User: The target is a Fic family protein from Gammaproteobacteria: MPYVYLSEAEITQINRSVGGVTTINAGGLTAAAQGPAAGFAGVDLRPTLADKAATLIIEISQGHPFNDANKRTATEALDQFIKKNRGGRGIIGGKHKAIYVVNQCADQHPALTINNGKLVPALTKLIPAAQPGEPA

The starting minibinder is: MKEVILDPSDYKDRSEAFDAGMEVLDDVDDDEPVLIAYEDEDDDGNPTVDFVIFEDEDSEDYKKYVKENPELVEKAKKNFS

Predicted structure:
């Protein structure tokens, strides 16, 4: 079953709902919306929901697409992205871990990159297990 | 009330400090309020993280803490900035 992604409009709407006002980096917004679906030659570069979520929150928390509320946007976007791919079930294991992970990403922690090996396992703990018909 | 302070000097590197923070939060039930304050980075670029965990938001411990520690509470609220 295909993944369902957040659009630029949806990410922007999330930012407005959590107190943001202005998009200041259109390229960063595009990267946040399109990065999770990145691939080439039929190969998905982000092969699990956790890999895609890592890209999403890195691009929002570090790319700073908005003038304010980038951390809150990343956290809410993570929850919404999970819900879209898990039958409405969002973040598990408590919002405290999600906030902690997003804040560490925003602080540009070197171990919390898409390929560094800490972020994806941390996000995997926050994502409900896939039911039949849901993507990996 | 439980308080855990992650001191960067206690860890080999930032990766181990990150794991320690996740472990603190593994022990927190979903319905237990947590205030998380991030202090400025030390001279080596390692942030100090202060976790304050309460049984619920109506507890006397929580109310007392918020009254007595306004700067830490404000930092914790800014975690969503």
């Amino acid at each position: 079953m295909p993944y369902v992604y957040l659009s630029e409009a949806e990410i922007t709407q999330i930012n407005r709902s959590v107190g943001g006002v202005t998009t200041i980096n259109a390229g960063g917004l595009t990267a946040a919306a399109q990065g999770p679906a990145a691939g080439f030659a039929g190969v998905d570069l982000r092969p699990t929901l956790a890999d895609k979520a890592a890209t999403l929150i890195i691009e929002i928390s570090q790319g700073h697409p908005f003038n304010d509320a980038n951390k809150r946007t990343a956290t809410e976007a993570l929850d919404q992205f999970i819900k879209k791919n898990r039958g409405g079930r969002g973040i598990i294991g408590g919002k405290h871990k999600a906030i902690y992970v997003v804040n560490q990403c925003a602080d540009q922690h070197p171990a919390l990159t898409i390929n560094n090996g800490k972020l994806v396992p941390a996000l995997t703990k926050l994502i409900p297990a896939a039911q039949p018909g849901e993507p990996a | 009330m439980k308080e855990v302070i992650l001191d960067p000097s206690d860890y080999k590197d930032r990766s181990e400090a990150f794991d320690a923070g996740m472990e603190v939060l593994d022990d927190v039930d979903d319905d237990e309020p947590v205030l998380i304050a991030y202090e400025d980075e030390d001279d080596d670029g390692n942030p100090t993280v202060d976790f304050v965990i309460f049984e619920d938001e109506d507890s006397e411990d929580y109310k007392k803490y918020v009254k007595e520690n306004p700067e830490l509470v404000e930092k914790a609220k800014k975690n969503f900035s």

Expert: All structures and binding effects here are predicted by computation, not measured.

User: Do the binder mutations arginine 14 to alanine, proline 47 to arginine and asparagine 79 to glutamine give the target a stronger partner?

Expert: Yes, a stronger predicted partner, so they stay. Gln79 trades packing on the target's Asn103 for a backbone hydrogen bond to Lys71. Ala14 gives up a salt bridge to target Asp107 and a hydrogen bond to His109, while Arg47 only grazes Asp107. The contacts don't explain the gain.

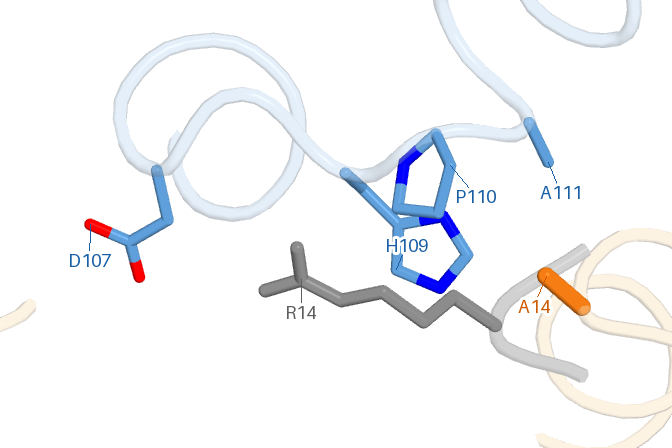
Arginine 14 to alanine near Asp107 and His109, with the old side chain gray, the new orange and target residues blue. Only one of the repeated predictions is pictured each time, with dashes for its possible hydrogen bonds; the text follows the consensus of the predictions, so the two can differ.

User: Do serine 15 to aspartate, phenylalanine 80 to arginine and serine 81 to glutamine improve the fit?

Expert: No, predicted binding worsens, and the pose shifts. Asp15 still rests on the target's Lys118, but position 80 leaves Ile99 for Lys71, possibly an awkward neighbor for a positive arginine.

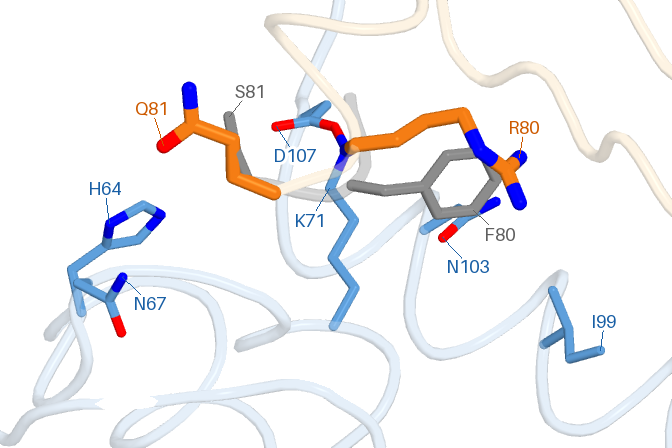
Phenylalanine 80 to arginine and serine 81 to glutamine near target Lys71 and Ile99, with the old binder overlaid on the new pose.

User: Would glycine 21 to phenylalanine, leucine 25 to methionine and glutamine 79 to lysine make binding worse or better?

Expert: Far worse, by prediction, with no reliable placement of the binder. Gly21 lies beside the target's Tyr100, where a ring may not fit, but no mutation can be singled out.

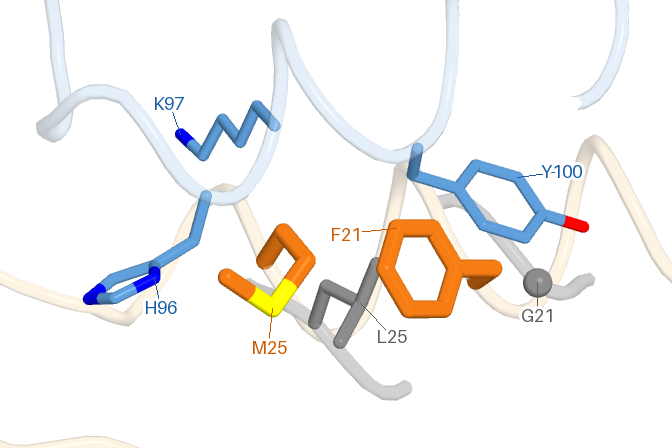
Leucine 25 to methionine and glycine 21 to phenylalanine near target His96, Lys97 and Tyr100.

User: With isoleucine 36 to methionine and phenylalanine 80 to asparagine, is binding tighter or looser than in the best design so far?

Expert: Tighter in the model, and both are kept. Where Ile36 packs only on the target's Tyr100, the longer, flexible methionine also reaches His96 and Ile99. Asn80 stays against Ile99 and hydrogen-bonds to Asn103, as does the binder's Tyr38.

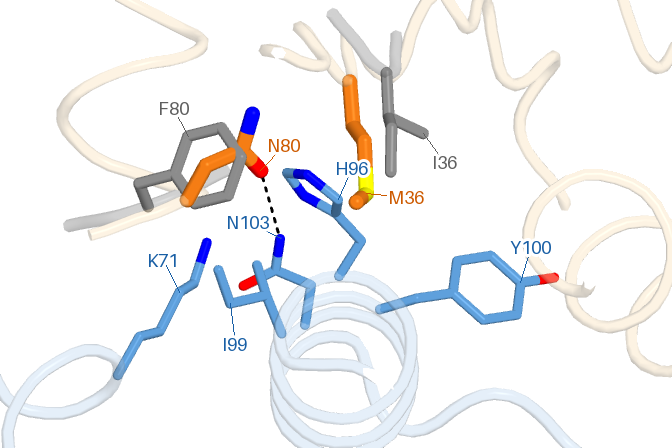
Phenylalanine 80 to asparagine and isoleucine 36 to methionine near target His96, Ile99, Tyr100 and Asn103.

User: Does binding survive glycine 21 to proline, valine 34 to threonine and asparagine 46 to aspartate intact?

Expert: No, it is predicted to weaken sharply. Pro21 packs on the target's Tyr100 but may distort its own helix. The more polar Thr34 almost loses target His96, and Met36 loses His96 and Ile99.

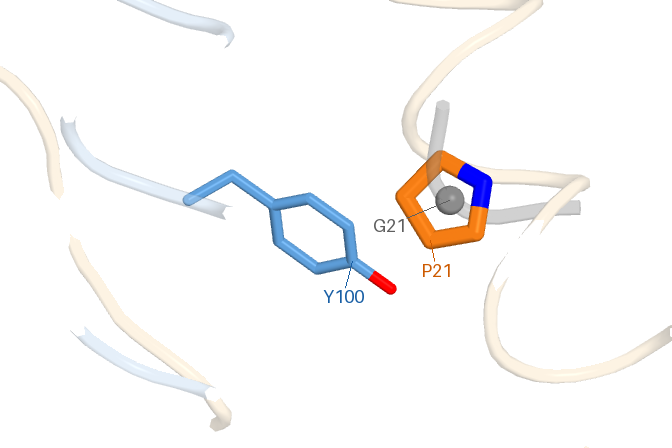
Glycine 21 to proline beside target Tyr100.

User: Does alanine 17 to histidine make a stronger partner?

Expert: Yes, stronger by prediction, and it is carried forward. Alanine only brushes the target's Tyr100, whereas histidine's polar ring hydrogen-bonds to His109. The binder's Asn46 also settles against Pro110. This lone mutation earns the credit, probably by anchoring that target loop.

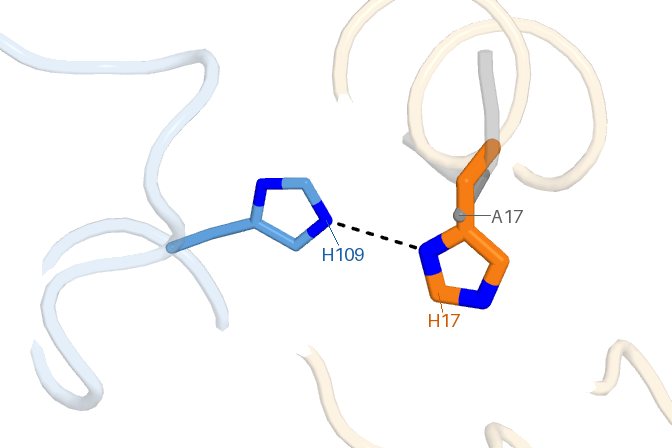
Alanine 17 to histidine beside target His109.

User: Do asparagine 46 to glutamine and glutamine 79 to lysine improve complementarity?

Expert: No, modelled binding worsens greatly. Gln46 loses the target's Pro110. Lys79 gains a salt bridge to Asp107 but sits close to target Lys71, and repulsion may outweigh the gain.

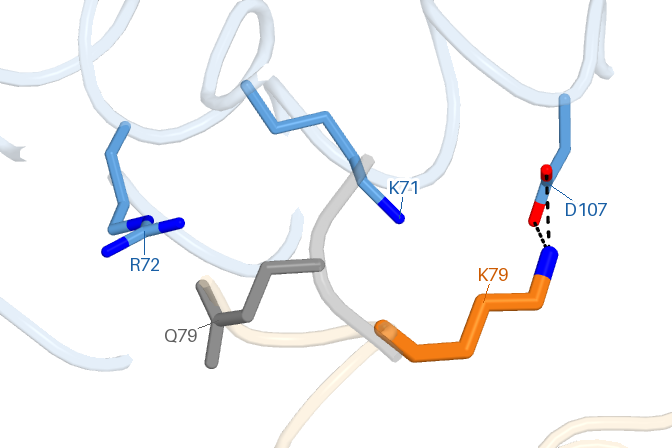
Glutamine 79 to lysine near target Lys71, Arg72 and Asp107.

User: Would glutamate 39 to serine, aspartate 61 to glutamate and serine 81 to alanine be worse or better?

Expert: Better, as computed, and all are kept. Unlike serine, Ala81 forms backbone-to-backbone hydrogen bonds with the target's Ala69, Asn70 and Lys71, which may secure the binder's tail. Arg47 now packs on target Asp107. Positions 39 and 61 make no lasting contact.

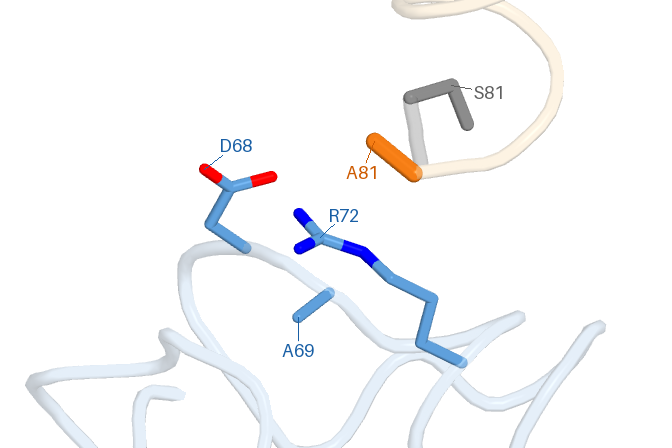
Serine 81 to alanine near target Asp68, Ala69 and Arg72, with the old binder overlaid on the new pose.

User: Does the variant with serine 15 to asparagine and aspartate 26 to leucine bind more tightly or more loosely?

Expert: Much more loosely, the prediction suggests, with no trustworthy pose. Ser15 has little contact to lose, but Asp26 forms a salt bridge with the target's Lys97 that uncharged leucine cannot, making that the likelier cause.

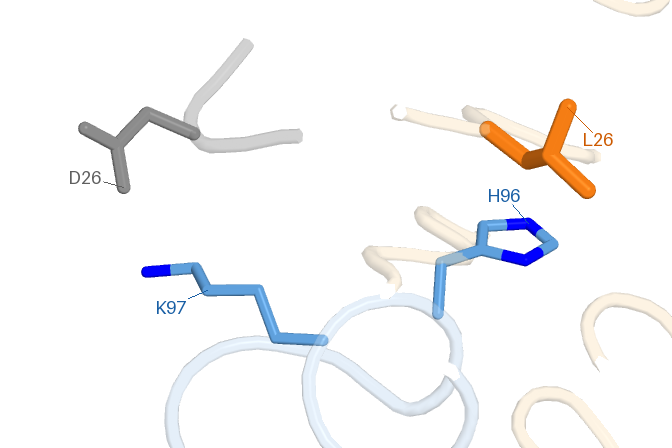
Aspartate 26 to leucine near target His96 and Lys97, with the variant overlaid on the earlier pose.

User: Does binding survive tyrosine 38 to alanine and aspartate 50 to glutamate?

Expert: Yes, predicted binding improves, so both stay. Ala38 gives up tyrosine's packing and hydrogen bond with the target's Asn103, and Glu50 makes no stable contact. The binder's Phe18 gains packing on His109, but the contacts don't clearly explain the result.

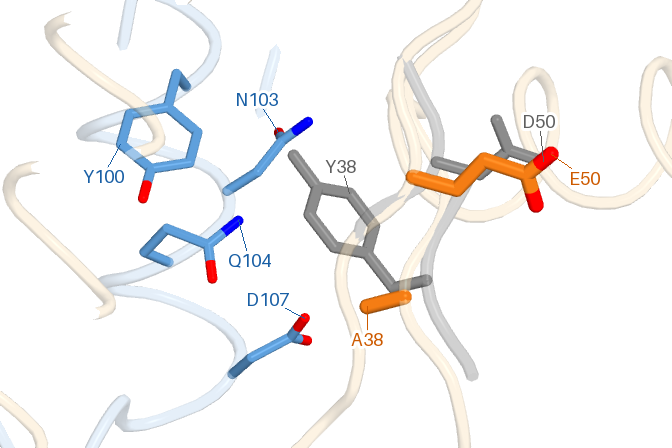
Tyrosine 38 to alanine and aspartate 50 to glutamate, with target Tyr100, Asn103, Gln104 and Asp107.

User: Do serine 15 to aspartate, methionine 36 to isoleucine and asparagine 80 to serine make a stronger partner?

Expert: No, a weaker predicted one. Asp15 loses the hydrogen bond serine now makes to the target's Lys118, and Ile36 keeps Tyr100 but loses His96 and Ile99. Position 80 makes only slight contact either way.

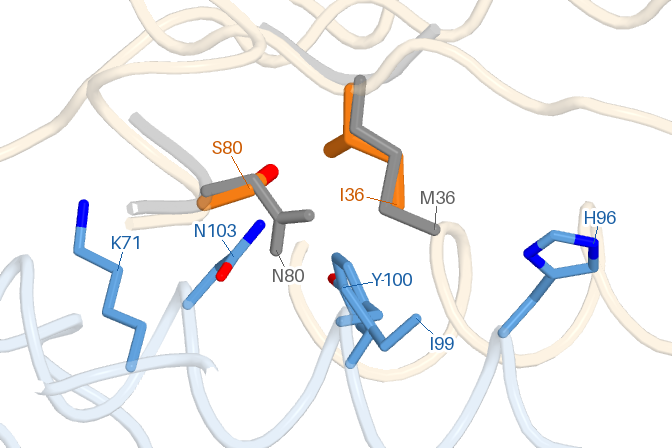
Methionine 36 to isoleucine and asparagine 80 to serine near target His96, Ile99, Tyr100 and Asn103.

User: Do glutamate 41 to phenylalanine, phenylalanine 51 to isoleucine and alanine 81 to glycine improve the fit?

Expert: No, computed binding worsens. Phe41 only skims the target, and Gly81 shifts its backbone bonding from target Lys71 to Ala69 and Asn70. Ile51 still meets Tyr100, though perhaps less snugly than a ring.

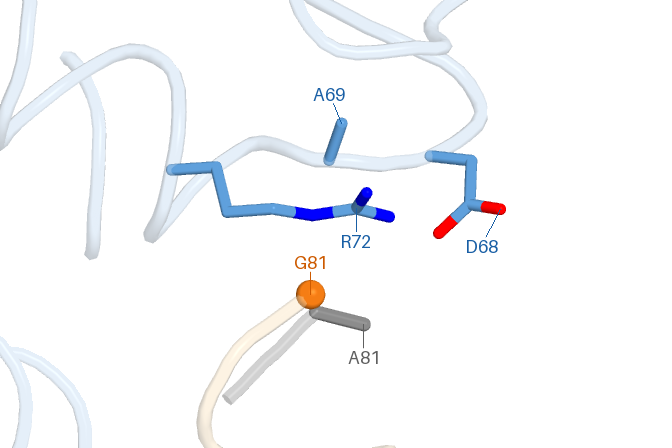
Alanine 81 to glycine near target Asp68, Ala69 and Arg72.

User: Would methionine 22 to isoleucine and glutamate 32 to aspartate be worse or better?

Expert: Neither, by prediction, so the best design so far stands. Ile22 loses the target's Val101 but keeps Lys97 and Tyr100. Asp32 retains the backbone hydrogen bond to His96, and added contacts from the binder's Asp30 may compensate.

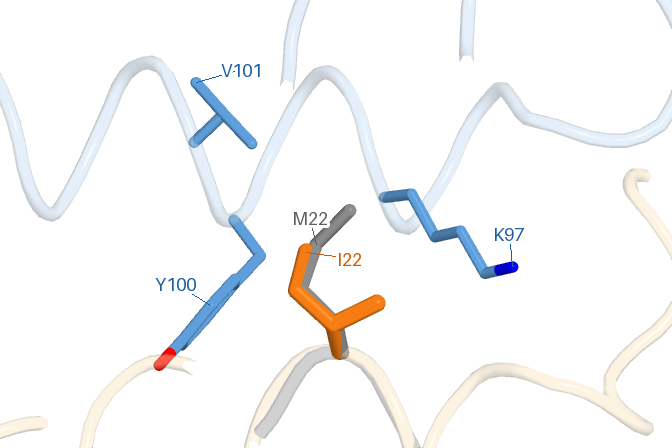
Methionine 22 to isoleucine near target Lys97, Tyr100 and Val101.

User: With phenylalanine 18 to leucine and glutamate 32 to asparagine, is binding tighter or looser?

Expert: Far looser in the model. Asn32 keeps its bond to the target's His96, but Leu18 loses His109, Ala111, Leu112 and Lys118, suggesting it underfills the site. The binder's Asp19 also switches its salt bridge from Lys118 to Lys125.

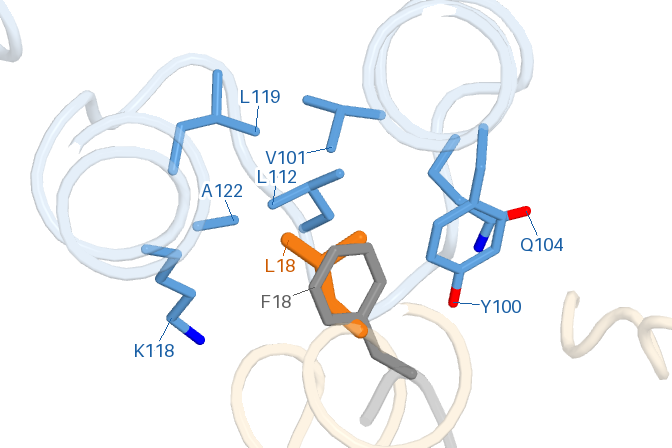
Phenylalanine 18 to leucine among target Tyr100, Gln104, Leu112, Lys118 and Ala122.

User: Does binding survive leucine 25 to methionine, methionine 36 to valine and asparagine 80 to lysine intact?

Expert: No, it is expected to weaken. Met25 preserves leucine's contacts and Lys80 adds a backbone hydrogen bond to the target's Arg72. The short Val36, however, loses His96, Ile99 and Tyr100, a plausible cause.

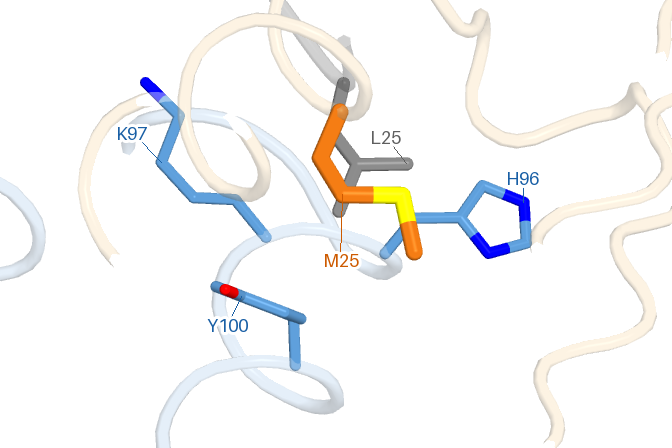
Leucine 25 to methionine near target His96, Lys97 and Tyr100.

User: Do aspartate 30 to glutamate and arginine 47 to methionine make a stronger partner?

Expert: No, a much weaker predicted one. The longer Glu30 loses the hydrogen bond from its own backbone to the target's Lys95. Met47 still packs on Asp107 and adds His109, but lacks arginine's complementary charge. Either could matter.

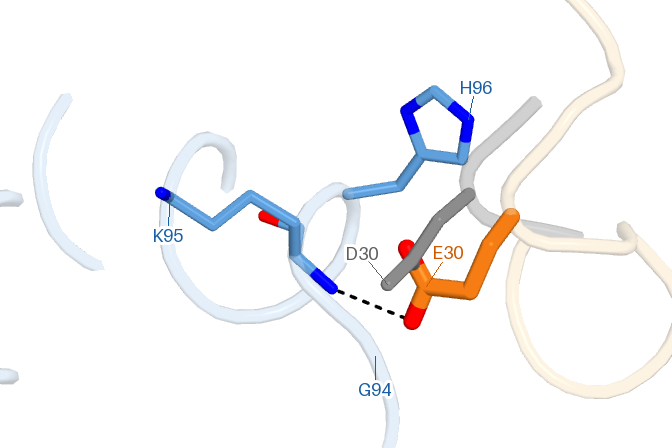
Aspartate 30 to glutamate near target Gly94, Lys95 and His96.

User: Do phenylalanine 18 to glutamate and alanine 81 to glutamine improve complementarity?

Expert: No, predicted binding worsens markedly. Gln81 keeps backbone bonding to the target's Lys71, but Glu18 loses Gln104, Ala111, Lys118 and Ala122. A smaller, charged side chain probably suits this partly hydrophobic site poorly.

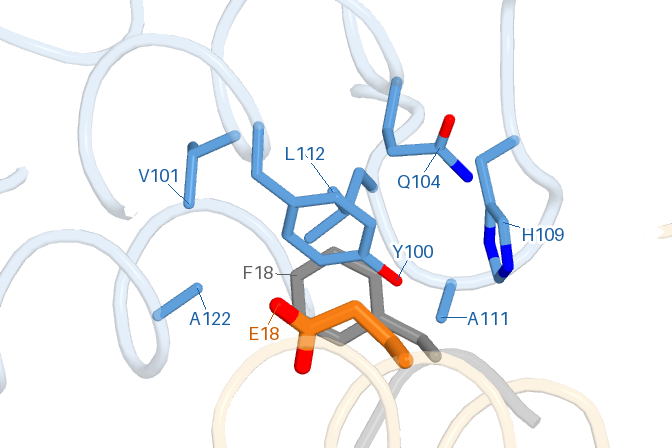
Phenylalanine 18 to glutamate among target Tyr100, His109, Leu112 and Ala122.

User: Would histidine 17 to tyrosine, phenylalanine 18 to leucine and methionine 36 to isoleucine be worse or better?

Expert: Worse, as modelled. Tyr17 exchanges the target's His109 for Tyr100, Gln104 and Leu112, perhaps partly replacing the lost ring at 18. Leu18 covers less of the target, and Ile36 scarcely reaches it.

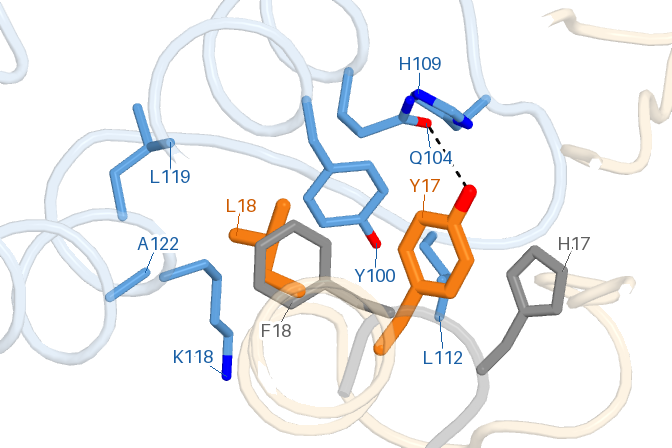
Phenylalanine 18 to leucine and histidine 17 to tyrosine near target Tyr100, Gln104, His109 and Leu112.

User: With valine 49 to isoleucine and glutamine 79 to arginine, is binding tighter or looser?

Expert: Looser, by prediction. Ile49 gains packing on the target's Tyr100 and Arg79 a salt bridge to Asp107. Like lysine, though, arginine brings positive charge near target Lys71, which may cost more than it gains.

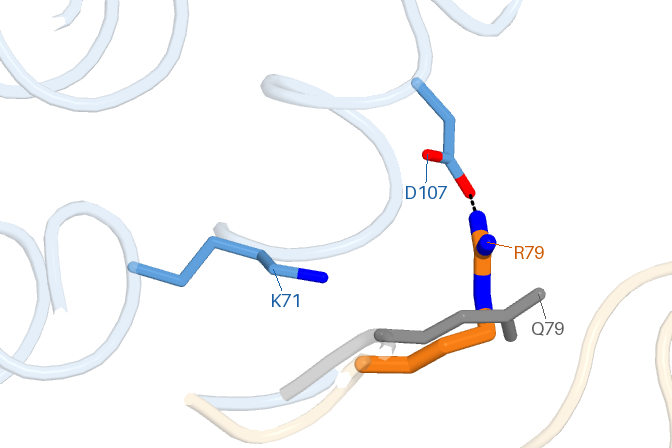
Glutamine 79 to arginine near target Lys71 and Asp107.

User: Which design is best overall, and what does this target want?

Expert: The variant that adds alanine 38 and glutamate 50 is best, with a confidently modelled interface and far better predicted binding than the start: MKEVILDPSDYKDASEHFDAGMEVLDDVDDDEPVLMAASDEDDDGNRTVEFVIFEDEDSEEYKKYVKENPELVEKAKKQNA

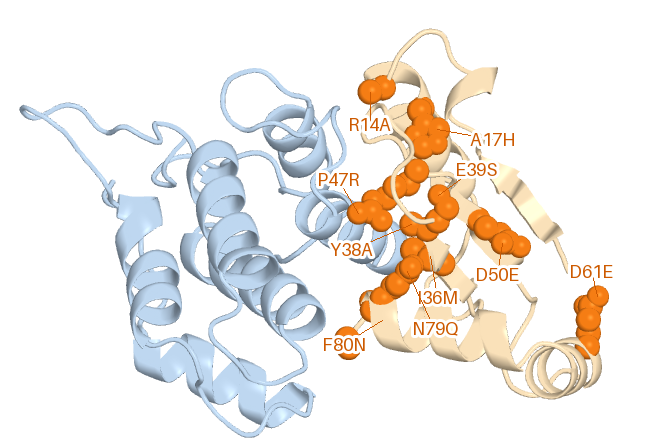
The final complex, target pale blue and binder pale orange, with side chains changed from the start as orange spheres.

The predictions favor hydrophobic cover around the target's His96 and Tyr100, from the binder's Met22, Leu25, Val34, Met36 and Phe51, with a large ring at 18 spanning Tyr100 to Leu112 and Ala122. Around that core, they favor binder His17 bonding to target His109, Ser15 and Asp19 at Lys118, Asp26 at Lys97, Asp30 at Lys95 and Arg47 beside Asp107. Neutral Gln79 and Ala81 hold target Lys71 through their backbones.

They disfavor smaller or charged residues at 18, phenylalanine or proline at 21, leucine at 26, short branched residues at 36, and positive charge at 79 or 80. Only His17 is tested alone, so the other preferences are inferred from combined mutations.